Engineer: The target is the S23 ribosomal protein from Mesotoga: MGKSFAKDVYELTSFFPSDEKFGLVAQLRRAAVSVVSNIAEGAGKKHKKDFDHFLYLARGSLNETVAQLEISFEFGYMNRDRLDHIEMKAESINKML

The starting antibody Fv, numbered sequentially along each chain, is: VH: QVQLVESGGGLVKPGGSLRLSCAASGFTFSTAQMNWVRQAPGKGLEWVGRITNKGINYTTDHAAPVKGRFAISRDDSENTLYLQMNSLKTEDTAVYYCTTKLIRYDSSGFYILDVWGQGTMVTVSS VL: DIQMTQSPSSLSASVGDRVTITCRAGQSVRRFLNWYQQKPGKAPKLLIYAGSKLNSGVPSRFSGSGSGTDFTLTISSLQREDFATYYCQQVYNGRSFGGGTKVEIK

The two are predicted to dock like this:
């Protein structure tokens, strides 16, 4: 699920204006990859405390990604159907955490 | 200096047609989502419609009162937004604005540059 | 079109007053709500976006709150330059405006 979310963010941001390459595109992709990375790191932990820590970090990265996607929608870089679709994936991930 | 300038307003009889233009300068027009907003004299703001950029295939969306009568188009090579108004009614009498939001980046992050033209008056009267 | 009901339609207040304006959407617009200020003869000015985020250059006495269907614009201590008409606008599905709230000097 996390890998599918990051893939969708990469595909979506490939359609953003080139002026955003070092702005919103970079920020969105970094935050989306961080969701996947923190889930994977947490899943490898033996102790519950360490596991919970990485899930907390993953939730933070997820919230950041969603906020930046919503800003991107406000600027007209994506349509509503795409926003709704990718946020459904984000909510599914949020429920698993 | 970011600027939007509307033109093409005037007096027209009910049932007539009029085409408004919006000339853009000082920003990359081709990547911006563009809107038309109107305001009847002494009344509130009313969204008319919008057109997306090339990346979302120039899709358009209109408010219900103008759907089917108004058409939004753009010419990215001329940095110009258009509003074709057909089957005009007296309730279409308003100042028509073109507007957009642009992202700008500074040391504290980003901010929104909210850009409006000065408007062009359309009067529909018999 | 998502109907936006703004209240009150007008109010009178004095400099220093706390002013609260509400906006209700006919269906959820999530956080996709903007607030604008308009003075006579001028184009509108964006104050708040995404329901609660203050745009650059807007005084901190302005704040927005709410999500879904119910939104509030608050001016914590009204200033002379704040006498204007205020509009909410949803930008989730279409981009409809509320009817406006005229803030007048008492």
């Amino acid at each position: 699920m996390g890998k599918s979310f990051a893939k969708d963010v990469y595909e979506l941001t490939s359609f953003f204006p080139s002026d955003e390459k070092f702005g919103l595109v970079a920020q969105l992709r970094r935050a989306a990859v961080s969701v996947v990375s923190n889930i994977a790191e947490g899943a490898g932990k033996k102790h519950k405390k360490d596991f919970d820590h990485f899930l907390y970090l993953a939730r933070g990265s997820l919230n950041e990604t969603v906020a930046q996607l919503e800003i991107s929608f406000e600027f007209g870089y994506m349509n509503r159907d795409r926003l709704d679709h990718i946020e459904m994936k984000a909510e599914s991930i949020n429920k698993m955490l | 200096q970011v600027q939007l300038v509307e033109s093409g307003g005037g007096l027209v009889k009910p049932g007539g047609s009029l085409r408004l233009s919006c000339a853009a300068s000082g920003f990359t027009f081709s990547t911006a989502q563009m809107n038309w907003v109107r305001q009847a004299p002494g009344k509130g703001l009313e969204w008319v419609g919008r057109i997306t950029n090339k990346g979302i295939n120039y899709t358009t969306d209109h408010a219900a009162p103008v759907k089917g009568r108004f058409a939004i188009s753009r010419d990215d090579s001329e940095n110009t937004l258009y509003l074709q108004m057909n089957s005009l009614k007296t309730e279409d009498t308003a100042v028509y604005y073109c507007t957009t939001k642009l992202i700008r980046y500074d040391s504290s992050g980003f901010y929104i540059l909210d850009v409006w033209g000065q408007g062009t008056m359309v009067t529909v009267s018999s | 079109d998502i109907q936006m009901t703004q209240s009150p339609s007008s109010l009178s207040a004095s400099v220093g007053d706390r002013v609260t304006i509400t906006c209700r959407a006919g269906q959820s617009v999530r956080r996709f709500l903007n607030w604008y200020q308009q003075k006579p003869g001028k184009a509108p000015k964006l104050l708040i976006y995404a329901g609660s985020k203050l745009n650059s250059g807007v005084p901190s006495r302005f704040s927005g709150s709410g999500s879904g269907t119910d939104f509030t614009l608050t001016i914590s201590s009204l200033q002379r330059e704040d006498f204007a008409t205020y509009y909410c606008q949803q930008v989730y599905n279409g981009r409809s405006f509320g009817g406006g709230t005229k803030v007048e000097i008492k």

Analyst: Every structure and outcome here is a prediction, and nothing is measured.

Engineer: What does heavy-chain Y105G+F110L do?

Analyst: It ranks far worse than the start, which remains the running best. In CDR-H3, Y105 lies against target E20 and G23 and hydrogen-bonds to E20 and the L24 backbone, while F110 touches target I71. The mutant cannot be placed reliably. Removing the tyrosine side chain plausibly hurts, but the two mutations cannot be separated.

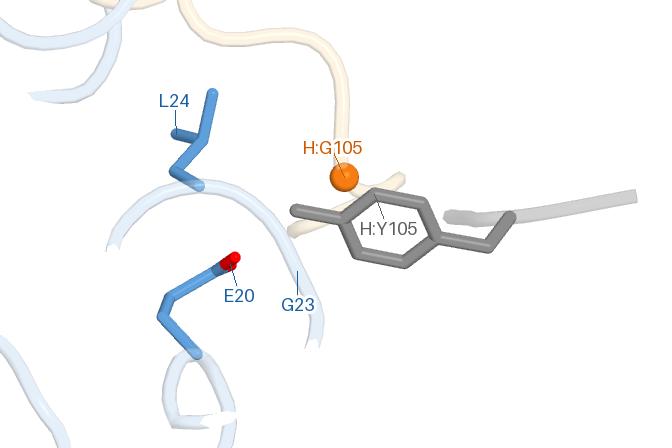
Heavy-chain Y105G overlaid on the earlier pose near target E20, G23 and L24, with the old side chain gray, the new orange and target residues blue. In every panel, a dashed line is a polar contact in that particular model; the text follows the consensus of the predictions, so the two can differ.

Engineer: And heavy-chain I56M+I103L?

Analyst: This mutant ranks better and becomes the running best. In CDR-H2, M56 keeps target Y77 and M78 and also reaches N79. In CDR-H3, L103 adds target I71 to L24 and F75. A longer chain and shifted branching may fit these largely hydrophobic surfaces more fully, though neither mutation earns the credit alone.

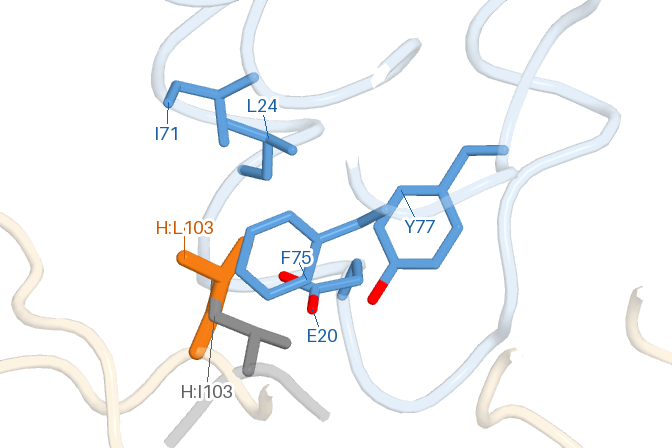
Heavy-chain I103L with target E20, L24, I71, F75 and Y77.

Engineer: How about heavy-chain G109F with light-chain Y92L?

Analyst: That ranks far lower and is dropped. Heavy-chain G109 only grazes target Q27, whereas Y92, in CDR-L3, rests against target F73 and R80. With no trustworthy pose for the mutant, crowding at 109 and loss of the ring at 92 are both just possibilities.

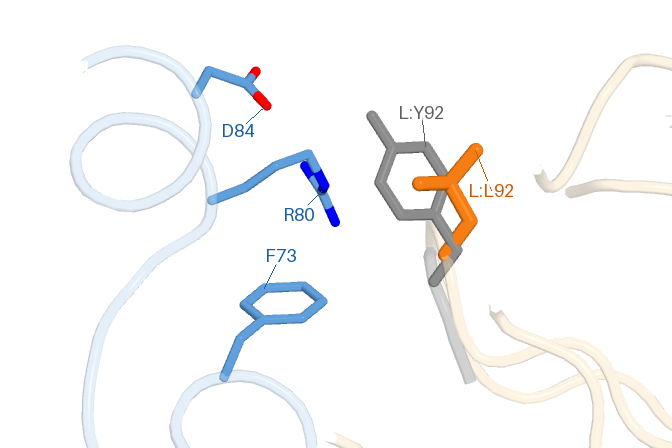
Light-chain Y92L overlaid on the earlier pose near target F73, R80 and D84.

Engineer: What happens with light-chain Y49F?

Analyst: The ranking holds about level, so Y49 stays. This framework position touches target I71 with either ring, suggesting that the hydroxyl adds little here.

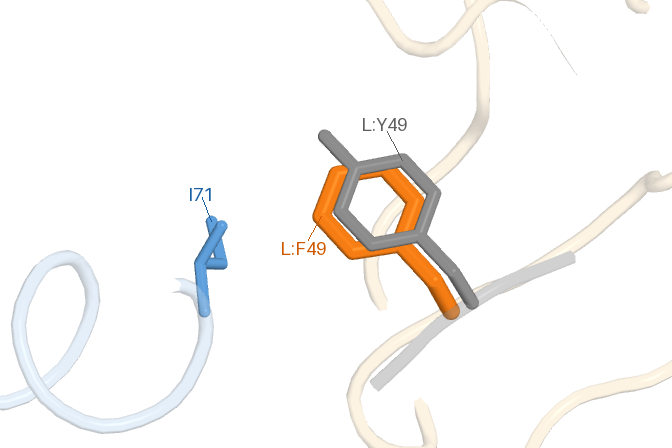
Light-chain Y49F beside target I71.

Engineer: What about heavy-chain L103N+I112L with light-chain F32Y?

Analyst: It ranks far worse, and none is kept. Heavy-chain L103 sits against target L24, I71 and F75, heavy-chain I112 against F75, and light-chain F32 against E70, F73 and L83. The mutant's placement is uncertain. Adding polar groups at 103 and 32 could disturb hydrophobic packing, but no single cause is isolated.

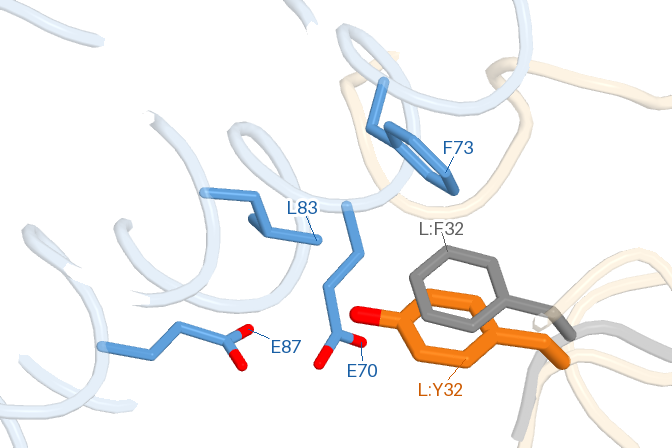
Light-chain F32Y overlaid on the earlier pose near target E70, F73, L83 and E87.

Engineer: How does heavy-chain T31S with light-chain R30K+A50I fare?

Analyst: It ranks higher, and all three enter the running best. In CDR-H1, S31 keeps target P17 and gains a hydrogen bond to D19. In CDR-L1, K30 retains salt bridges to target D84 and E87 but gives up E70. In CDR-L2, I50 reaches target E70 and I71, where alanine has no consistent contact. The added bond and packing may together outweigh the lost bridge.

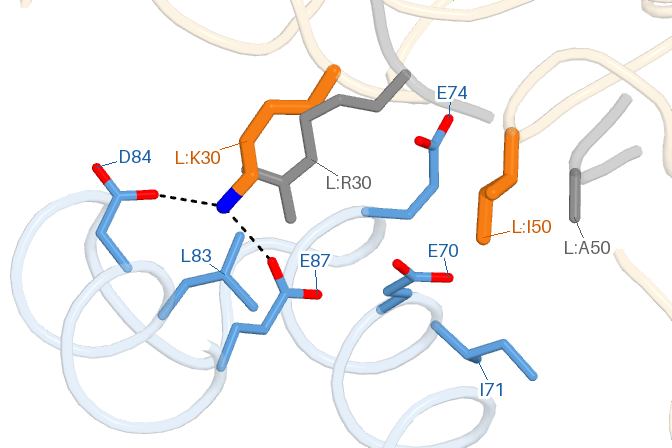
Light-chain R30K+A50I with target E70, I71, E74, L83, D84 and E87.

Engineer: And heavy-chain N53M+M56L with light-chain N34R?

Analyst: The rank is essentially unchanged, so the running best stands. Heavy-chain M53 settles against target Y77, which asparagine only brushes, but L56 loses Y77 and N79, keeping M78. Light-chain R34 replaces a hydrogen bond to target E74 with a salt bridge and a bond to its backbone. Gains and losses may cancel.

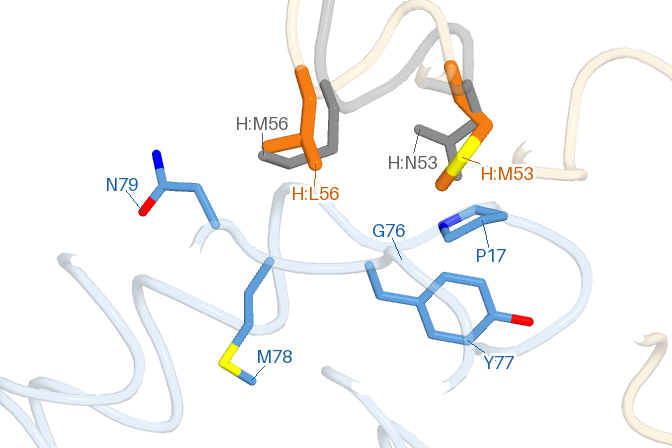
Heavy-chain N53M+M56L with target P17, G76, Y77, M78 and N79.

Engineer: What does light-chain I50V do?

Analyst: It ranks about the same, and I50 remains. The shorter valine keeps target E70 but loses I71, so that contact appears dispensable.

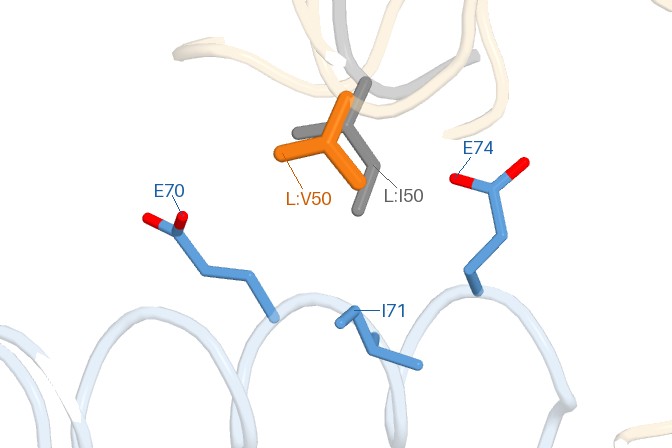
Light-chain I50V near target E70, I71 and E74.

Engineer: How about heavy-chain F110R?

Analyst: Arginine ranks better and is carried forward. The phenylalanine's contact with target I71 gives way to hydrogen bonds with Q27 and Q68, and heavy-chain K101 gains contact with target E74. Since this mutation stands alone, the gain is its own, probably because a long hydrogen-bond donor can reach both glutamines.

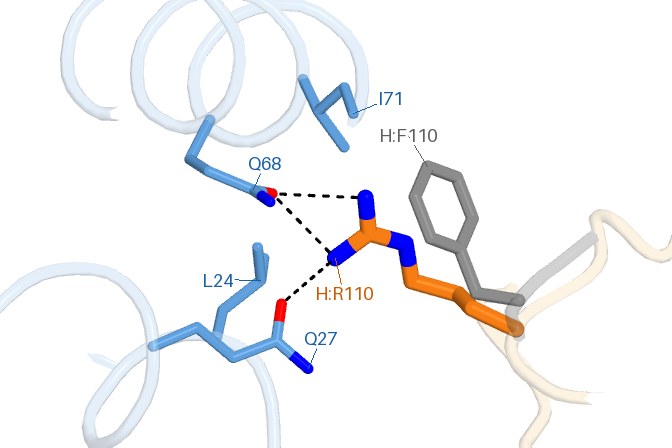
Heavy-chain F110R with target L24, Q27, Q68 and I71.

Engineer: What comes of heavy-chain S31A+Y105D?

Analyst: The mutant ranks lower and is set aside. A31 still touches target P17 but lacks the hydroxyl that bonds to D19. D105 makes no lasting contact, forfeiting tyrosine's hydrogen bond to target E20 and its packing against E20 and G23. A short acid is probably a poor match for that glutamate, though either loss could matter.

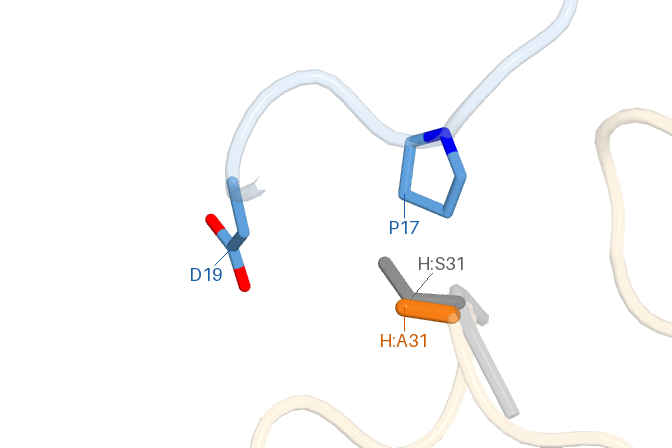
Heavy-chain S31A beside target P17 and D19.

Engineer: And heavy-chain I112E?

Analyst: It ranks higher, giving a new running best. Both side chains at this CDR-H3 position touch target F75, and light-chain Y49 gains contact with target E74 and F75. A small adjustment in fit may help, but the contacts don't explain why an acid is favored.

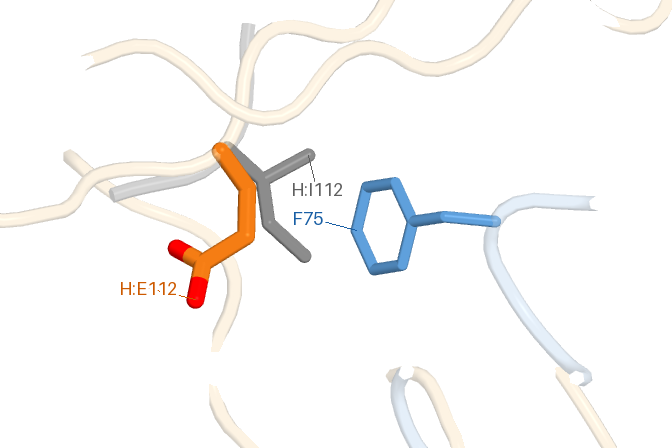
Heavy-chain I112E beside target F75.

Engineer: What does light-chain I50V do in this background?

Analyst: Again the rank hardly moves, and isoleucine stays. I50 now touches target E70, I71 and E74, and valine loses only I71. Either branched side chain seems adequate.

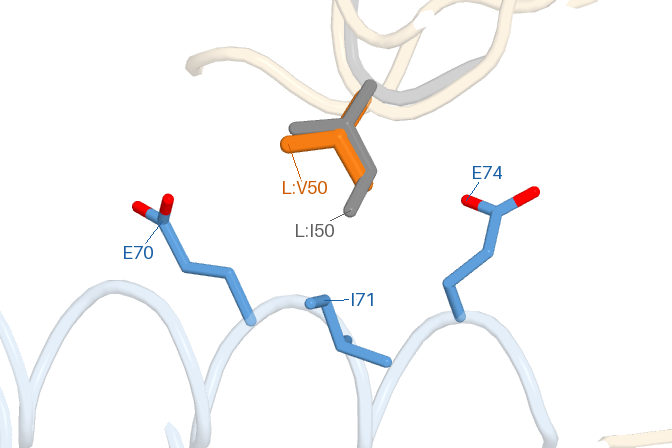
Light-chain I50V with target E70, I71 and E74.

Engineer: How does heavy-chain L102M fare?

Analyst: Methionine ranks worse, so L102 is retained. Both only skim target F75 from CDR-H3, leaving the drop unexplained by the contacts.

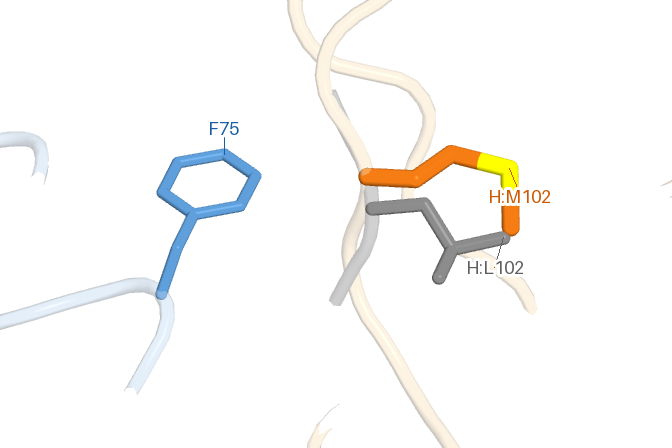
Heavy-chain L102M near target F75.

Engineer: What about heavy-chain L102I with light-chain Y92I?

Analyst: The pair ranks lower and is not kept. Heavy-chain I102 is as marginal to target F75 as leucine. Light-chain I92 still touches target R80 but loses the backbone hydrogen bond to it, along with tyrosine's packing and hydrogen bond with D84. Light-chain N93 also loses target R80, and light-chain K30 ends up near that like charge. This disruption could explain the drop, but position 102 may contribute, since methionine there ranks worse alone.

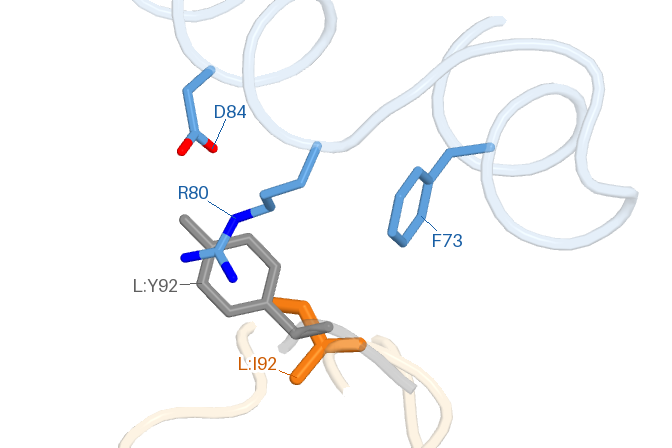
Light-chain Y92I with target F73, R80 and D84.

Engineer: And heavy-chain R110H with light-chain N34D?

Analyst: This ranks worse too, leaving the running best intact. The shorter heavy-chain H110 loses the hydrogen bonds to target Q27 and Q68 and finds no stable replacement. Light-chain D34 trades a hydrogen bond to target E74 for a negative charge beside it. Lost bonds and repulsion are both plausible causes.

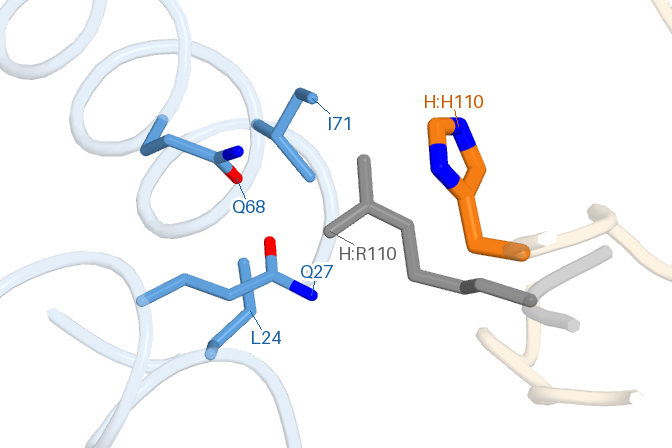
Heavy-chain R110H near target L24, Q27, Q68 and I71.

Engineer: Which design is best overall?

Analyst: The one with heavy-chain T31S+I56M+I103L+F110R+I112E and light-chain R30K+A50I, which ranks far better than the start and has a confidently predicted interface: VH: QVQLVESGGGLVKPGGSLRLSCAASGFTFSSAQMNWVRQAPGKGLEWVGRITNKGMNYTTDHAAPVKGRFAISRDDSENTLYLQMNSLKTEDTAVYYCTTKLLRYDSSGRYELDVWGQGTMVTVSS VL: DIQMTQSPSSLSASVGDRVTITCRAGQSVKRFLNWYQQKPGKAPKLLIYIGSKLNSGVPSRFSGSGSGTDFTLTISSLQREDFATYYCQQVYNGRSFGGGTKVEIK

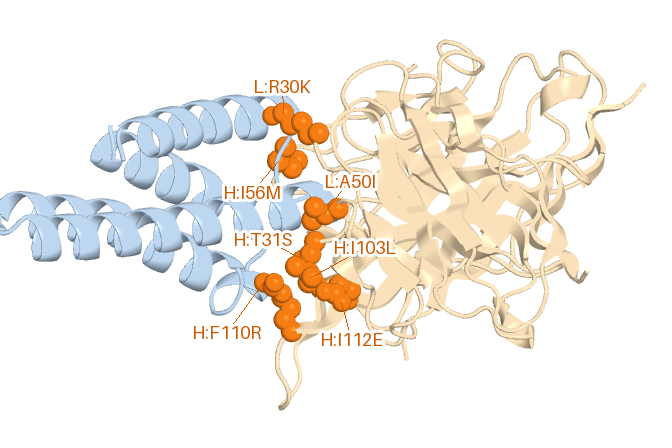
The whole final complex, with the target pale blue, the binder pale orange and side chains that differ from the start as orange spheres.

Engineer: What does this target want from a binder?

Analyst: The predictions favor hydrophobic packing surrounded by polar and charged partners. Heavy-chain L103 covers target L24, I71 and F75, and heavy-chain M56 follows the Y77 to N79 loop. Light-chain F32 meets target F73 and L83, while a branched side chain at light-chain 50 lies against target E70 and E74.

The target's acids pair with positive charges: light-chain K30 with D84 and E87, light-chain R31 with E70, and heavy-chain K101 with E74. Hydroxyls help complete the interface, with heavy-chain T28 and S31 bonding to target D19, heavy-chain Y105 to E20 and light-chain Y92 to D84. Single mutations give the clearest support to heavy-chain R110, which reaches target Q27 and Q68, and to E112 and L102 on the same chain, whose advantages remain unexplained.

The predictions disfavor methionine at heavy-chain 102. On evidence from combined mutations only, they also argue against replacing either of those tyrosines, shortening heavy-chain R110, adding bulk at heavy-chain 109, adding polarity at heavy-chain 103 or light-chain 32, and placing an acid at light-chain 34 beside target E74.